Nanobody design against the flagellar export chaperone FliS

The target is the flagellar export chaperone FliS from Chromobacterium.

Target sequence: MEYAAVDNYTRAHVDMRLVGASPVELVLLLTDGLLEELCRVKSHILHQRLAEKEKSVDKCLRILHGLSASLDLERQDSLAHEMDKLYMHCAWKLNDASARLVVEPLDEVIKLTSDIREGWQNAFDENR

Starting nanobody, numbered sequentially along the chain: EVQLVESGGGLVQAGGSLRLSCVASGIDYDMFLMAWYRQPPGNERDWVATITSRTIRYADSVKGRFTVSRDNAKNTLYLQMNSLEPEDTATYYCWDFLYNIWGQGTLVTVSS

Backbone model:
Amino acid sequence: MEYAAVDNYTRAHVDMRLVGASPVELVLLLTDGLLEELCRVKSHILHQRLAEKEKSVDKCLRILHGLSASLDLERQDSLAHEMDKLYMHCAWKLNDASARLVVEPLDEVIKLTSDIREGWQNAFDENR
Amino acid sequence: EVQLVESGGGLVQAGGSLRLSCVASGIDYDMFLMAWYRQPPGNERDWVATITSRTIRYADSVKGRFTVSRDNAKNTLYLQMNSLEPEDTATYYCWDFLYNIWGQGTLVTVSS
Repeated sequence: MEYAAVDNYTRAHVDMRLVGASPVELVLLLTDGLLEELCRVKSHILHQRLAEKEKSVDKCLRILHGLSASLDLERQDSLAHEMDKLYMHCAWKLNDASARLVVEPLDEVIKLTSDIREGWQNAFDENR
Repeated sequence: EVQLVESGGGLVQAGGSLRLSCVASGIDYDMFLMAWYRQPPGNERDWVATITSRTIRYADSVKGRFTVSRDNAKNTLYLQMNSLEPEDTATYYCWDFLYNIWGQGTLVTVSS
């Protein structure tokens, strides 16, 4: 069930080569956008803005799809598969928080996303 | 359903200017990350420019001549093209990252 919900968004293929940014730069941009939108979801839950919450959740899920689509899963590379699992976990937690109108799972997603962002920022800094 | 429609293409002399528009329609559309591409006759689609909430990037071949802007109130993305050359002749497309959709394109022909 959880994988089916994420799978509906992963059917849209994104060719990251056509965006004009370096792969790491694009991931940082997407991850920053995700963090901002996750905070909006939290605010909408706390202020009972359910229609706005649904729109922000949809945007978060589309960004998570883009992050997943940016991974080179064709390589037999454990990091890419672990990152994909982490993005799928975030999507599941976000959907759970949204369905139950609770913020604790969302706080976990925000923390995980922040950790992921820090990892990519360190990678970007090393390649400058 | 989200749709993108380009307009503003046409025939223009070398050295001239043209402004393309990309109008997005759909429920509560959000211009998070969008790009302009072009497909010269008989060639593959080439990246032209990308715009996000914080950055704008251009292909080297158009830098200094083309400018991207947007009007969020009208859900419209613009491409201002100055100092046009025959090599700029192409069908121009806009693309949206969040929905992974393309417009149908607008033809720009630059005569020498």

The structures and binding effects described here are computed predictions, and none has been measured.

Round 1 makes L98G in the nanobody's CDR3, and predicted affinity falls sharply. L98 rests against target K59 and R62, with a backbone hydrogen bond to R62, whereas the glycine variant has no reliable binding mode. Losing the side chain probably removes packing and loosens the loop.

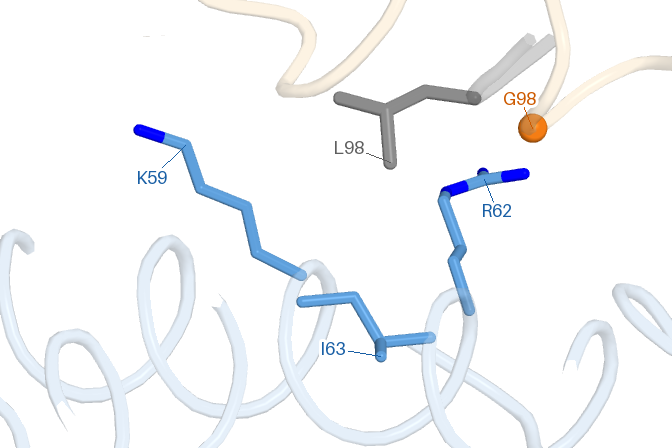
L98G beside target K59, R62 and I63, with the old side chain gray, the new one orange and target residues blue. These views use one predicted model apiece and draw its polar contacts as dashes; the discussion ignores those that don't recur across predictions.

Round 2 tries F97L, also in CDR3, and predicted binding is greatly reduced. F97 lies against target V14, M16, L30 and G66, but the variant cannot be placed with confidence. Hydrophobicity alone seems insufficient here.

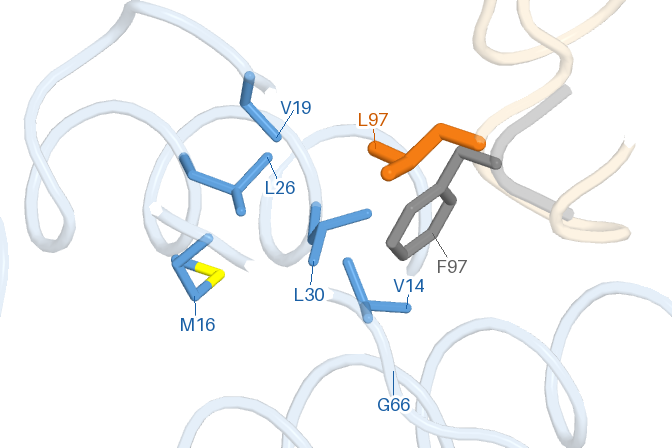
F97L with target V14, M16, L30 and G66.

In round 3, F97A is inferior by the score. Alanine removes the ring from the same nonpolar patch, and again no dependable complex emerges. The contacts do not explain why it costs less than leucine.

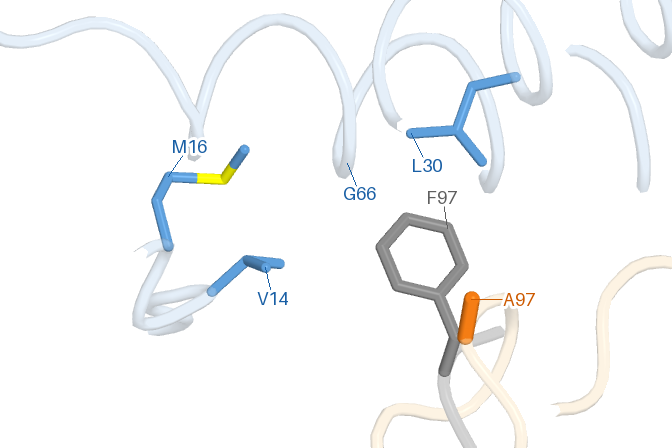
F97A near target V14, M16, L30 and G66.

Round 4 combines D28T+N100D, and predicted affinity rises. In CDR1, D28 gives up packing and a salt bridge with target K55, while T28 only grazes K55 and D58. In CDR3, N100 hydrogen-bonds to the backbone of target H13, but D100 has no lasting partner. Binder Y29 and L98 gain packing on target K59 and I63 respectively, although other contacts disappear. Neither replacement can be credited alone, and the pair enters the parent sequence.

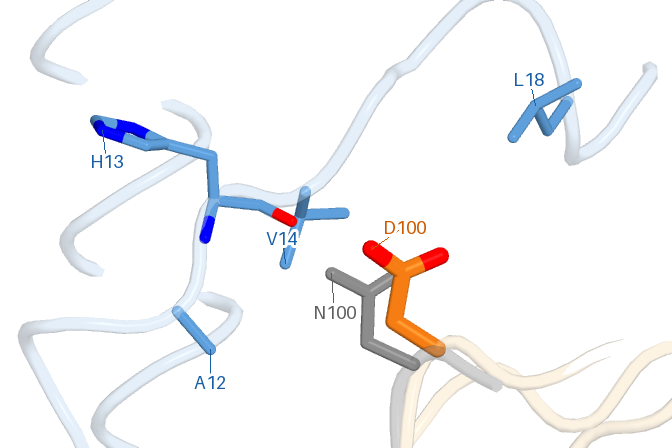
N100D with target A12, H13, V14 and L18.

With D100L in round 5, predicted affinity falls steeply and the model finds no convincing complex. D100 has no persistent target contact to lose, so the contacts leave this unexplained.

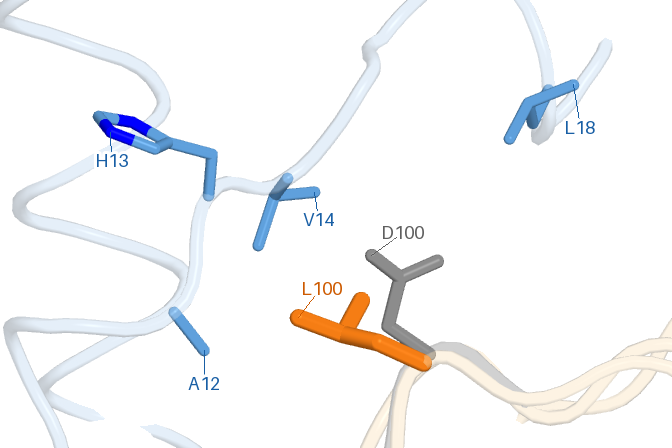
D100L overlaid on the earlier design's pose, near target H13, V14 and L18.

Round 6 tests F32V in CDR1, and predicted binding is reduced. F32 covers target L30 and G33, while valine touches L29 instead. New contacts elsewhere, including a salt bridge from binder D30 to target R40, do not compensate. A flat ring probably suits the surface that glycine leaves open on the helix.

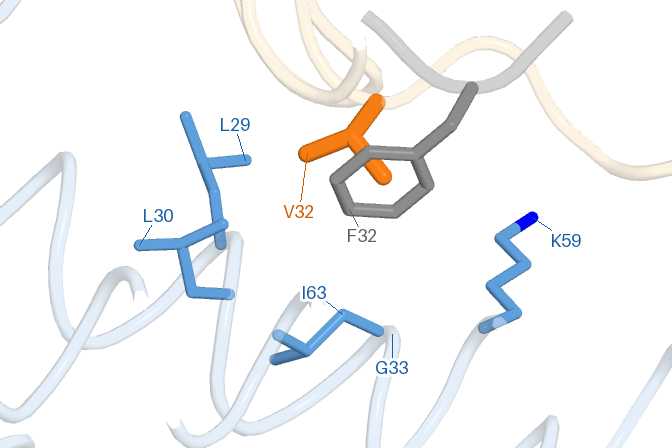
F32V with target L29, L30 and G33.

F32Y, in round 7, is inferior by the score. Tyrosine keeps target G33, reaches I63 and hydrogen-bonds to the L29 backbone, but loses L30. Both variants at this position give up target L30, suggesting that this packing matters more than an added polar bond.

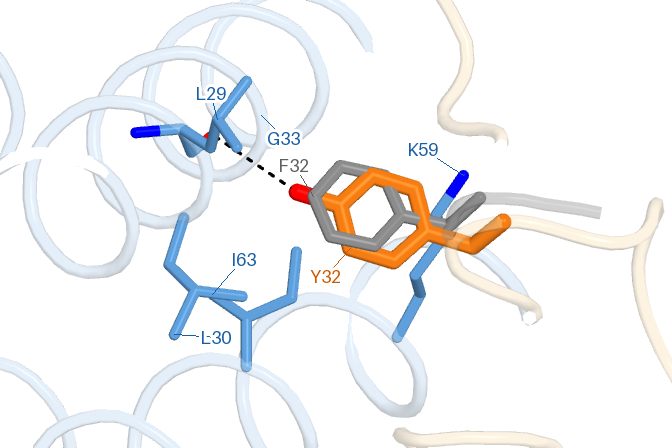
F32Y with target L29, L30, G33 and I63.

Round 8 introduces F97W, and predicted binding is improved. The binder shifts, and tryptophan keeps target L30, exchanges V14 and G66 for L18 and L26, and hydrogen-bonds to the M16 backbone. Binder L33 and T50 also settle against target L18. The larger ring probably fills this leucine-rich patch better, and W97 is carried forward.

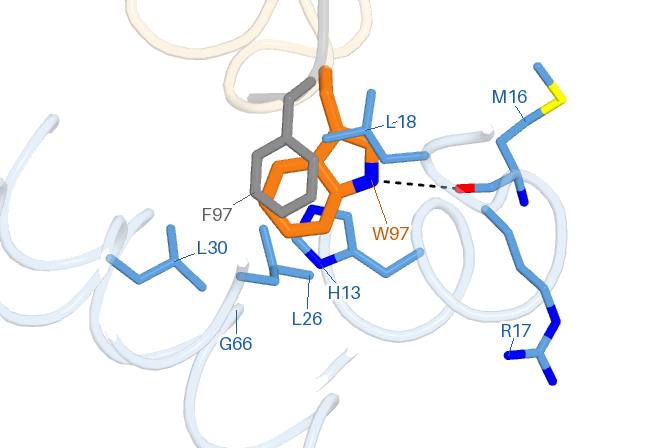
F97W among target M16, L18, L26 and L30.

Round 9 pairs L98Y+Y99E in CDR3, and the result is far inferior by the score. In the parent sequence, L98 contacts target K59, R62 and I63, and Y99 leans on R62. The variant has no trustworthy placement, and this round cannot separate the effects of added bulk and added charge.

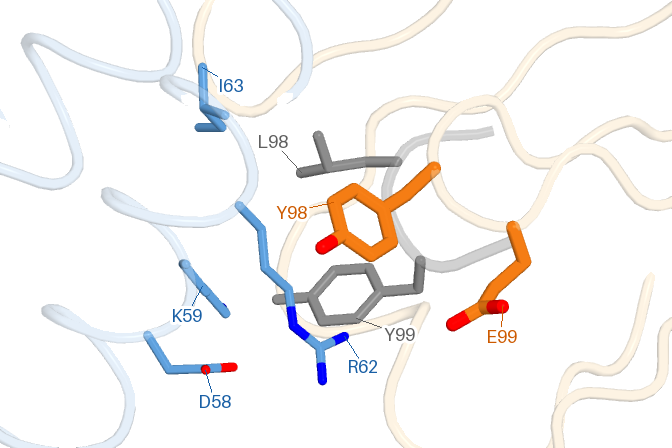
L98Y+Y99E beside target K59, R62 and I63.

In round 10, W97N makes predicted affinity fall sharply. The parent's packing on target L18, L26 and L30 and its bond to M16 give way to an uncertain complex. Asparagine can form hydrogen bonds but is probably too small and polar for this patch.

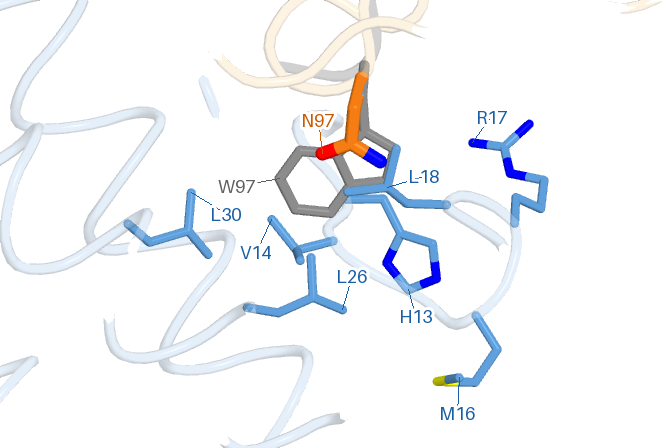
W97N with target M16, L18, L26 and L30.

Round 11 takes Y99E alone, and predicted binding is reduced. Glutamate trades packing on target R62 for a salt bridge with it, while binder D30 loses its salt bridge to target K59. An exposed ion pair may be worth less than a ring against the arginine.

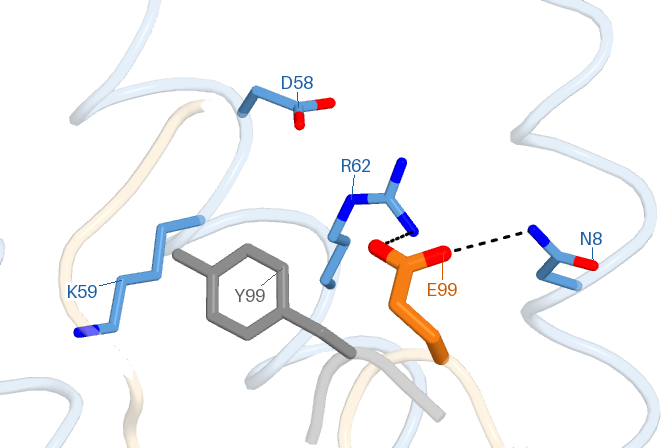
Y99E near target D58, K59 and R62.

Round 12 makes Y29S in CDR1, and predicted affinity rises. Y29 has no consistent contact in the parent sequence, whereas serine hydrogen-bonds to target E37 and K59 and touches R40. Binder F32 gains packing on target I63, and binder D30 swaps its salt bridge with K59 for a backbone hydrogen bond. A small polar residue apparently lets the loop sit closer to this charged surface. S29 joins the parent sequence.

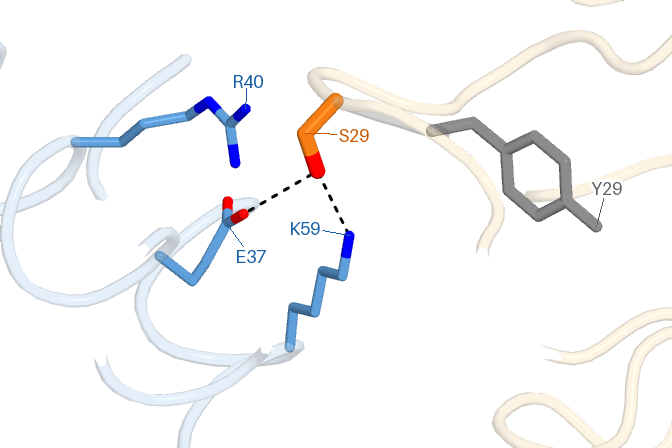
Y29S with target E37, R40 and K59, the old binder overlaid on the new pose.

With L33K in CDR1 in round 13, predicted binding is greatly reduced. Binder L33 nestles among target L18, L26, L29 and L30, and the lysine variant has no credible binding mode. Burying a charge among leucines is the likely cost.

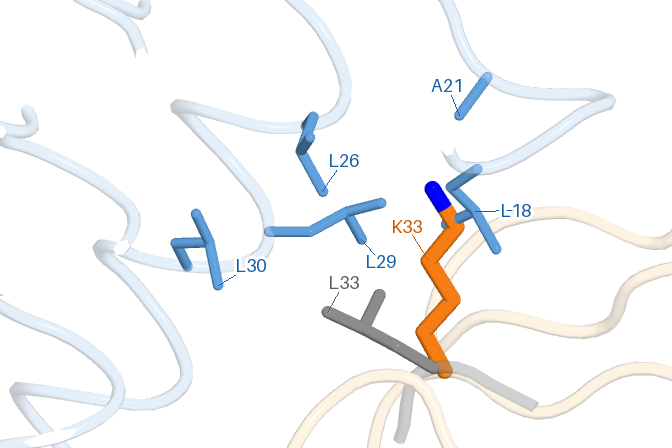
L33K overlaid on the earlier design's pose, among target L18, L26, L29 and L30.

Round 14 repeats Y99E on the current parent sequence, and predicted affinity falls steeply. Glutamate both packs against target R62, as tyrosine does, and pairs with its charge. However, binder S29 loses target E37 and R40, and binder D30 loses its backbone bond to K59. Both tests of Y99E alone disturb CDR1 contacts, which may outweigh the local gain.

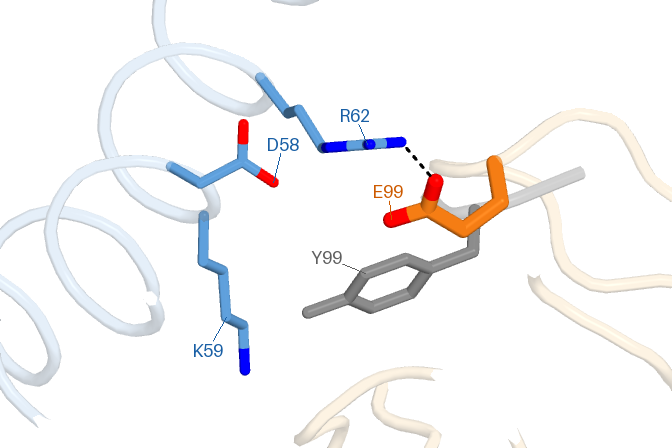
Y99E beside target D58, K59 and R62.

Round 15 tries R57K in CDR2, and predicted binding is essentially unchanged. R57 touches target G20, hydrogen-bonds to its backbone and forms a salt bridge with E25. Lysine keeps only the packing, so those polar contacts seem dispensable. The parent sequence retains R57.

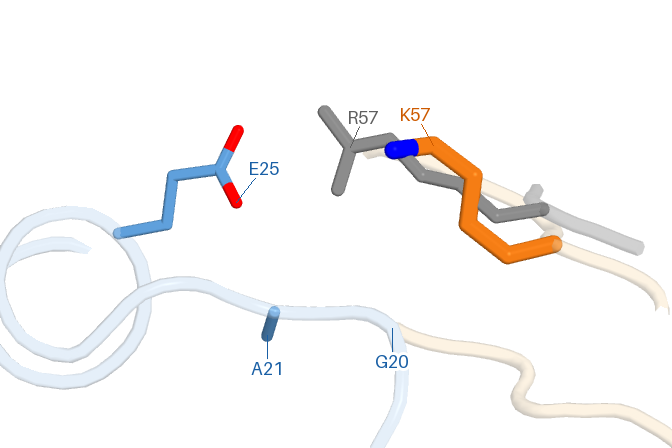
R57K with target G20, A21 and E25.

In round 16, T50V+L98F is far inferior by the score, and its placement is unresolved. T50 in CDR2 contacts target L18 and hydrogen-bonds to the V19 backbone, while L98 fits against target K59, R62 and I63. Either the lost hydroxyl or the bulkier ring could be responsible.

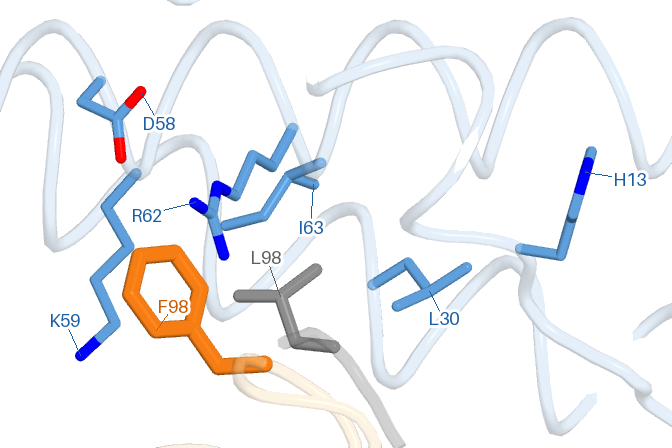
L98F near target K59, R62 and I63.

Round 17 makes the reversion W97F, and predicted affinity falls sharply. The binder shifts as phenylalanine returns to target V14 and G66, keeping L30 but leaving L18 and L26. Binder S29 also loses target E37, R40 and K59. Tryptophan therefore seems to support the orientation on which the serine's contacts depend.

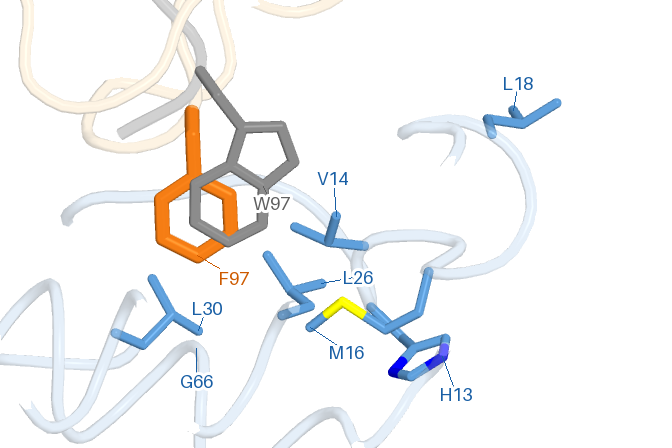
W97F with target V14, L18, L26, L30 and G66.

R57T, in round 18, leaves predicted binding about the same. Threonine keeps the packing and backbone bond at target G20 without the E25 salt bridge. Binder M31 and W95 gain packing while S29 and D30 lose contacts. Position 57 again looks tolerant, and the parent sequence stays as it is.

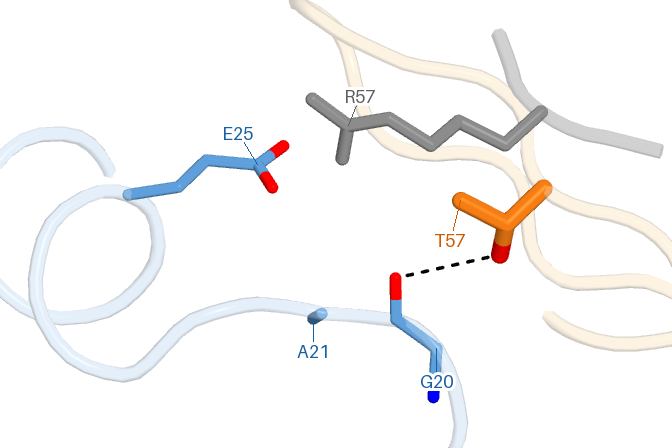
R57T beside target G20, A21 and E25.

Round 19 tests Y99R, and predicted binding is greatly reduced. Y99 lies against target R62, whereas the arginine variant yields no reliable complex. Repulsion from R62 is plausible, but glutamate also loses here, so the neutral ring itself probably matters.

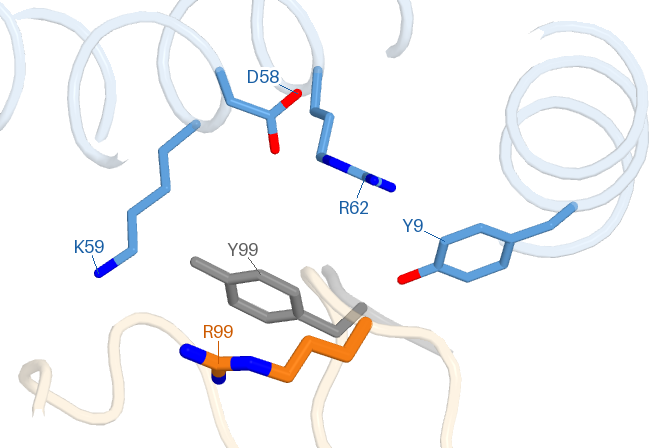
Y99R near target D58, K59 and R62.

The best design is the parent sequence from round 12, carrying D28T+Y29S+F97W+N100D. It is far superior to the starting nanobody by the score, and its interface is predicted with confidence.

Final sequence: EVQLVESGGGLVQAGGSLRLSCVASGITSDMFLMAWYRQPPGNERDWVATITSRTIRYADSVKGRFTVSRDNAKNTLYLQMNSLEPEDTATYYCWDWLYDIWGQGTLVTVSS

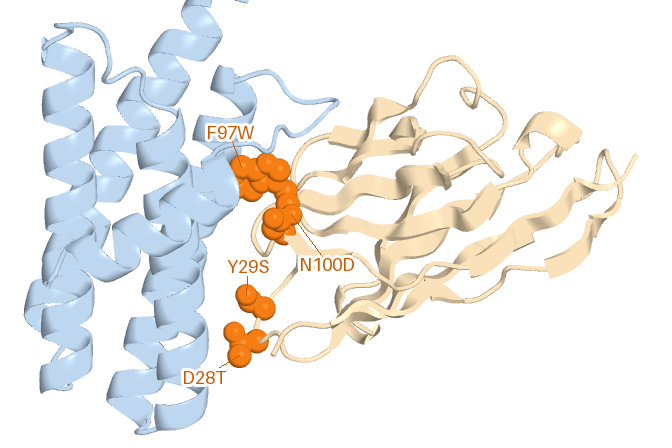
The final complex, with the target pale blue, the binder pale orange and side chains that differ from the start as orange spheres.

The predictions favor a binder that covers the target's nonpolar patch of L18, L26, L29 and L30. Tryptophan is the best residue tried at binder position 97, with leucine at 33 alongside it and phenylalanine at 32 spanning target L30, G33, K59 and I63. At the charged edge, they favor leucine at binder 98 against target K59, R62 and I63, tyrosine at 99 against R62, and a small polar serine at 29 reaching target E37, R40 and K59. Binder T50 bonds to the target's V19 backbone, although its contribution is not isolated. T28 and D100 are supported as a pair, and position 57 accepts lysine or threonine.

The replacements that the predictions disfavor are smaller side chains at binder 97, valine or tyrosine at 32, lysine at 33, glycine at 98, either charge at 99 and leucine at 100. Aromatic residues at 98 fare poorly but appear only in combinations. Across these rounds, well-fitted nonpolar packing tends to count for more in predicted affinity than an extra salt bridge.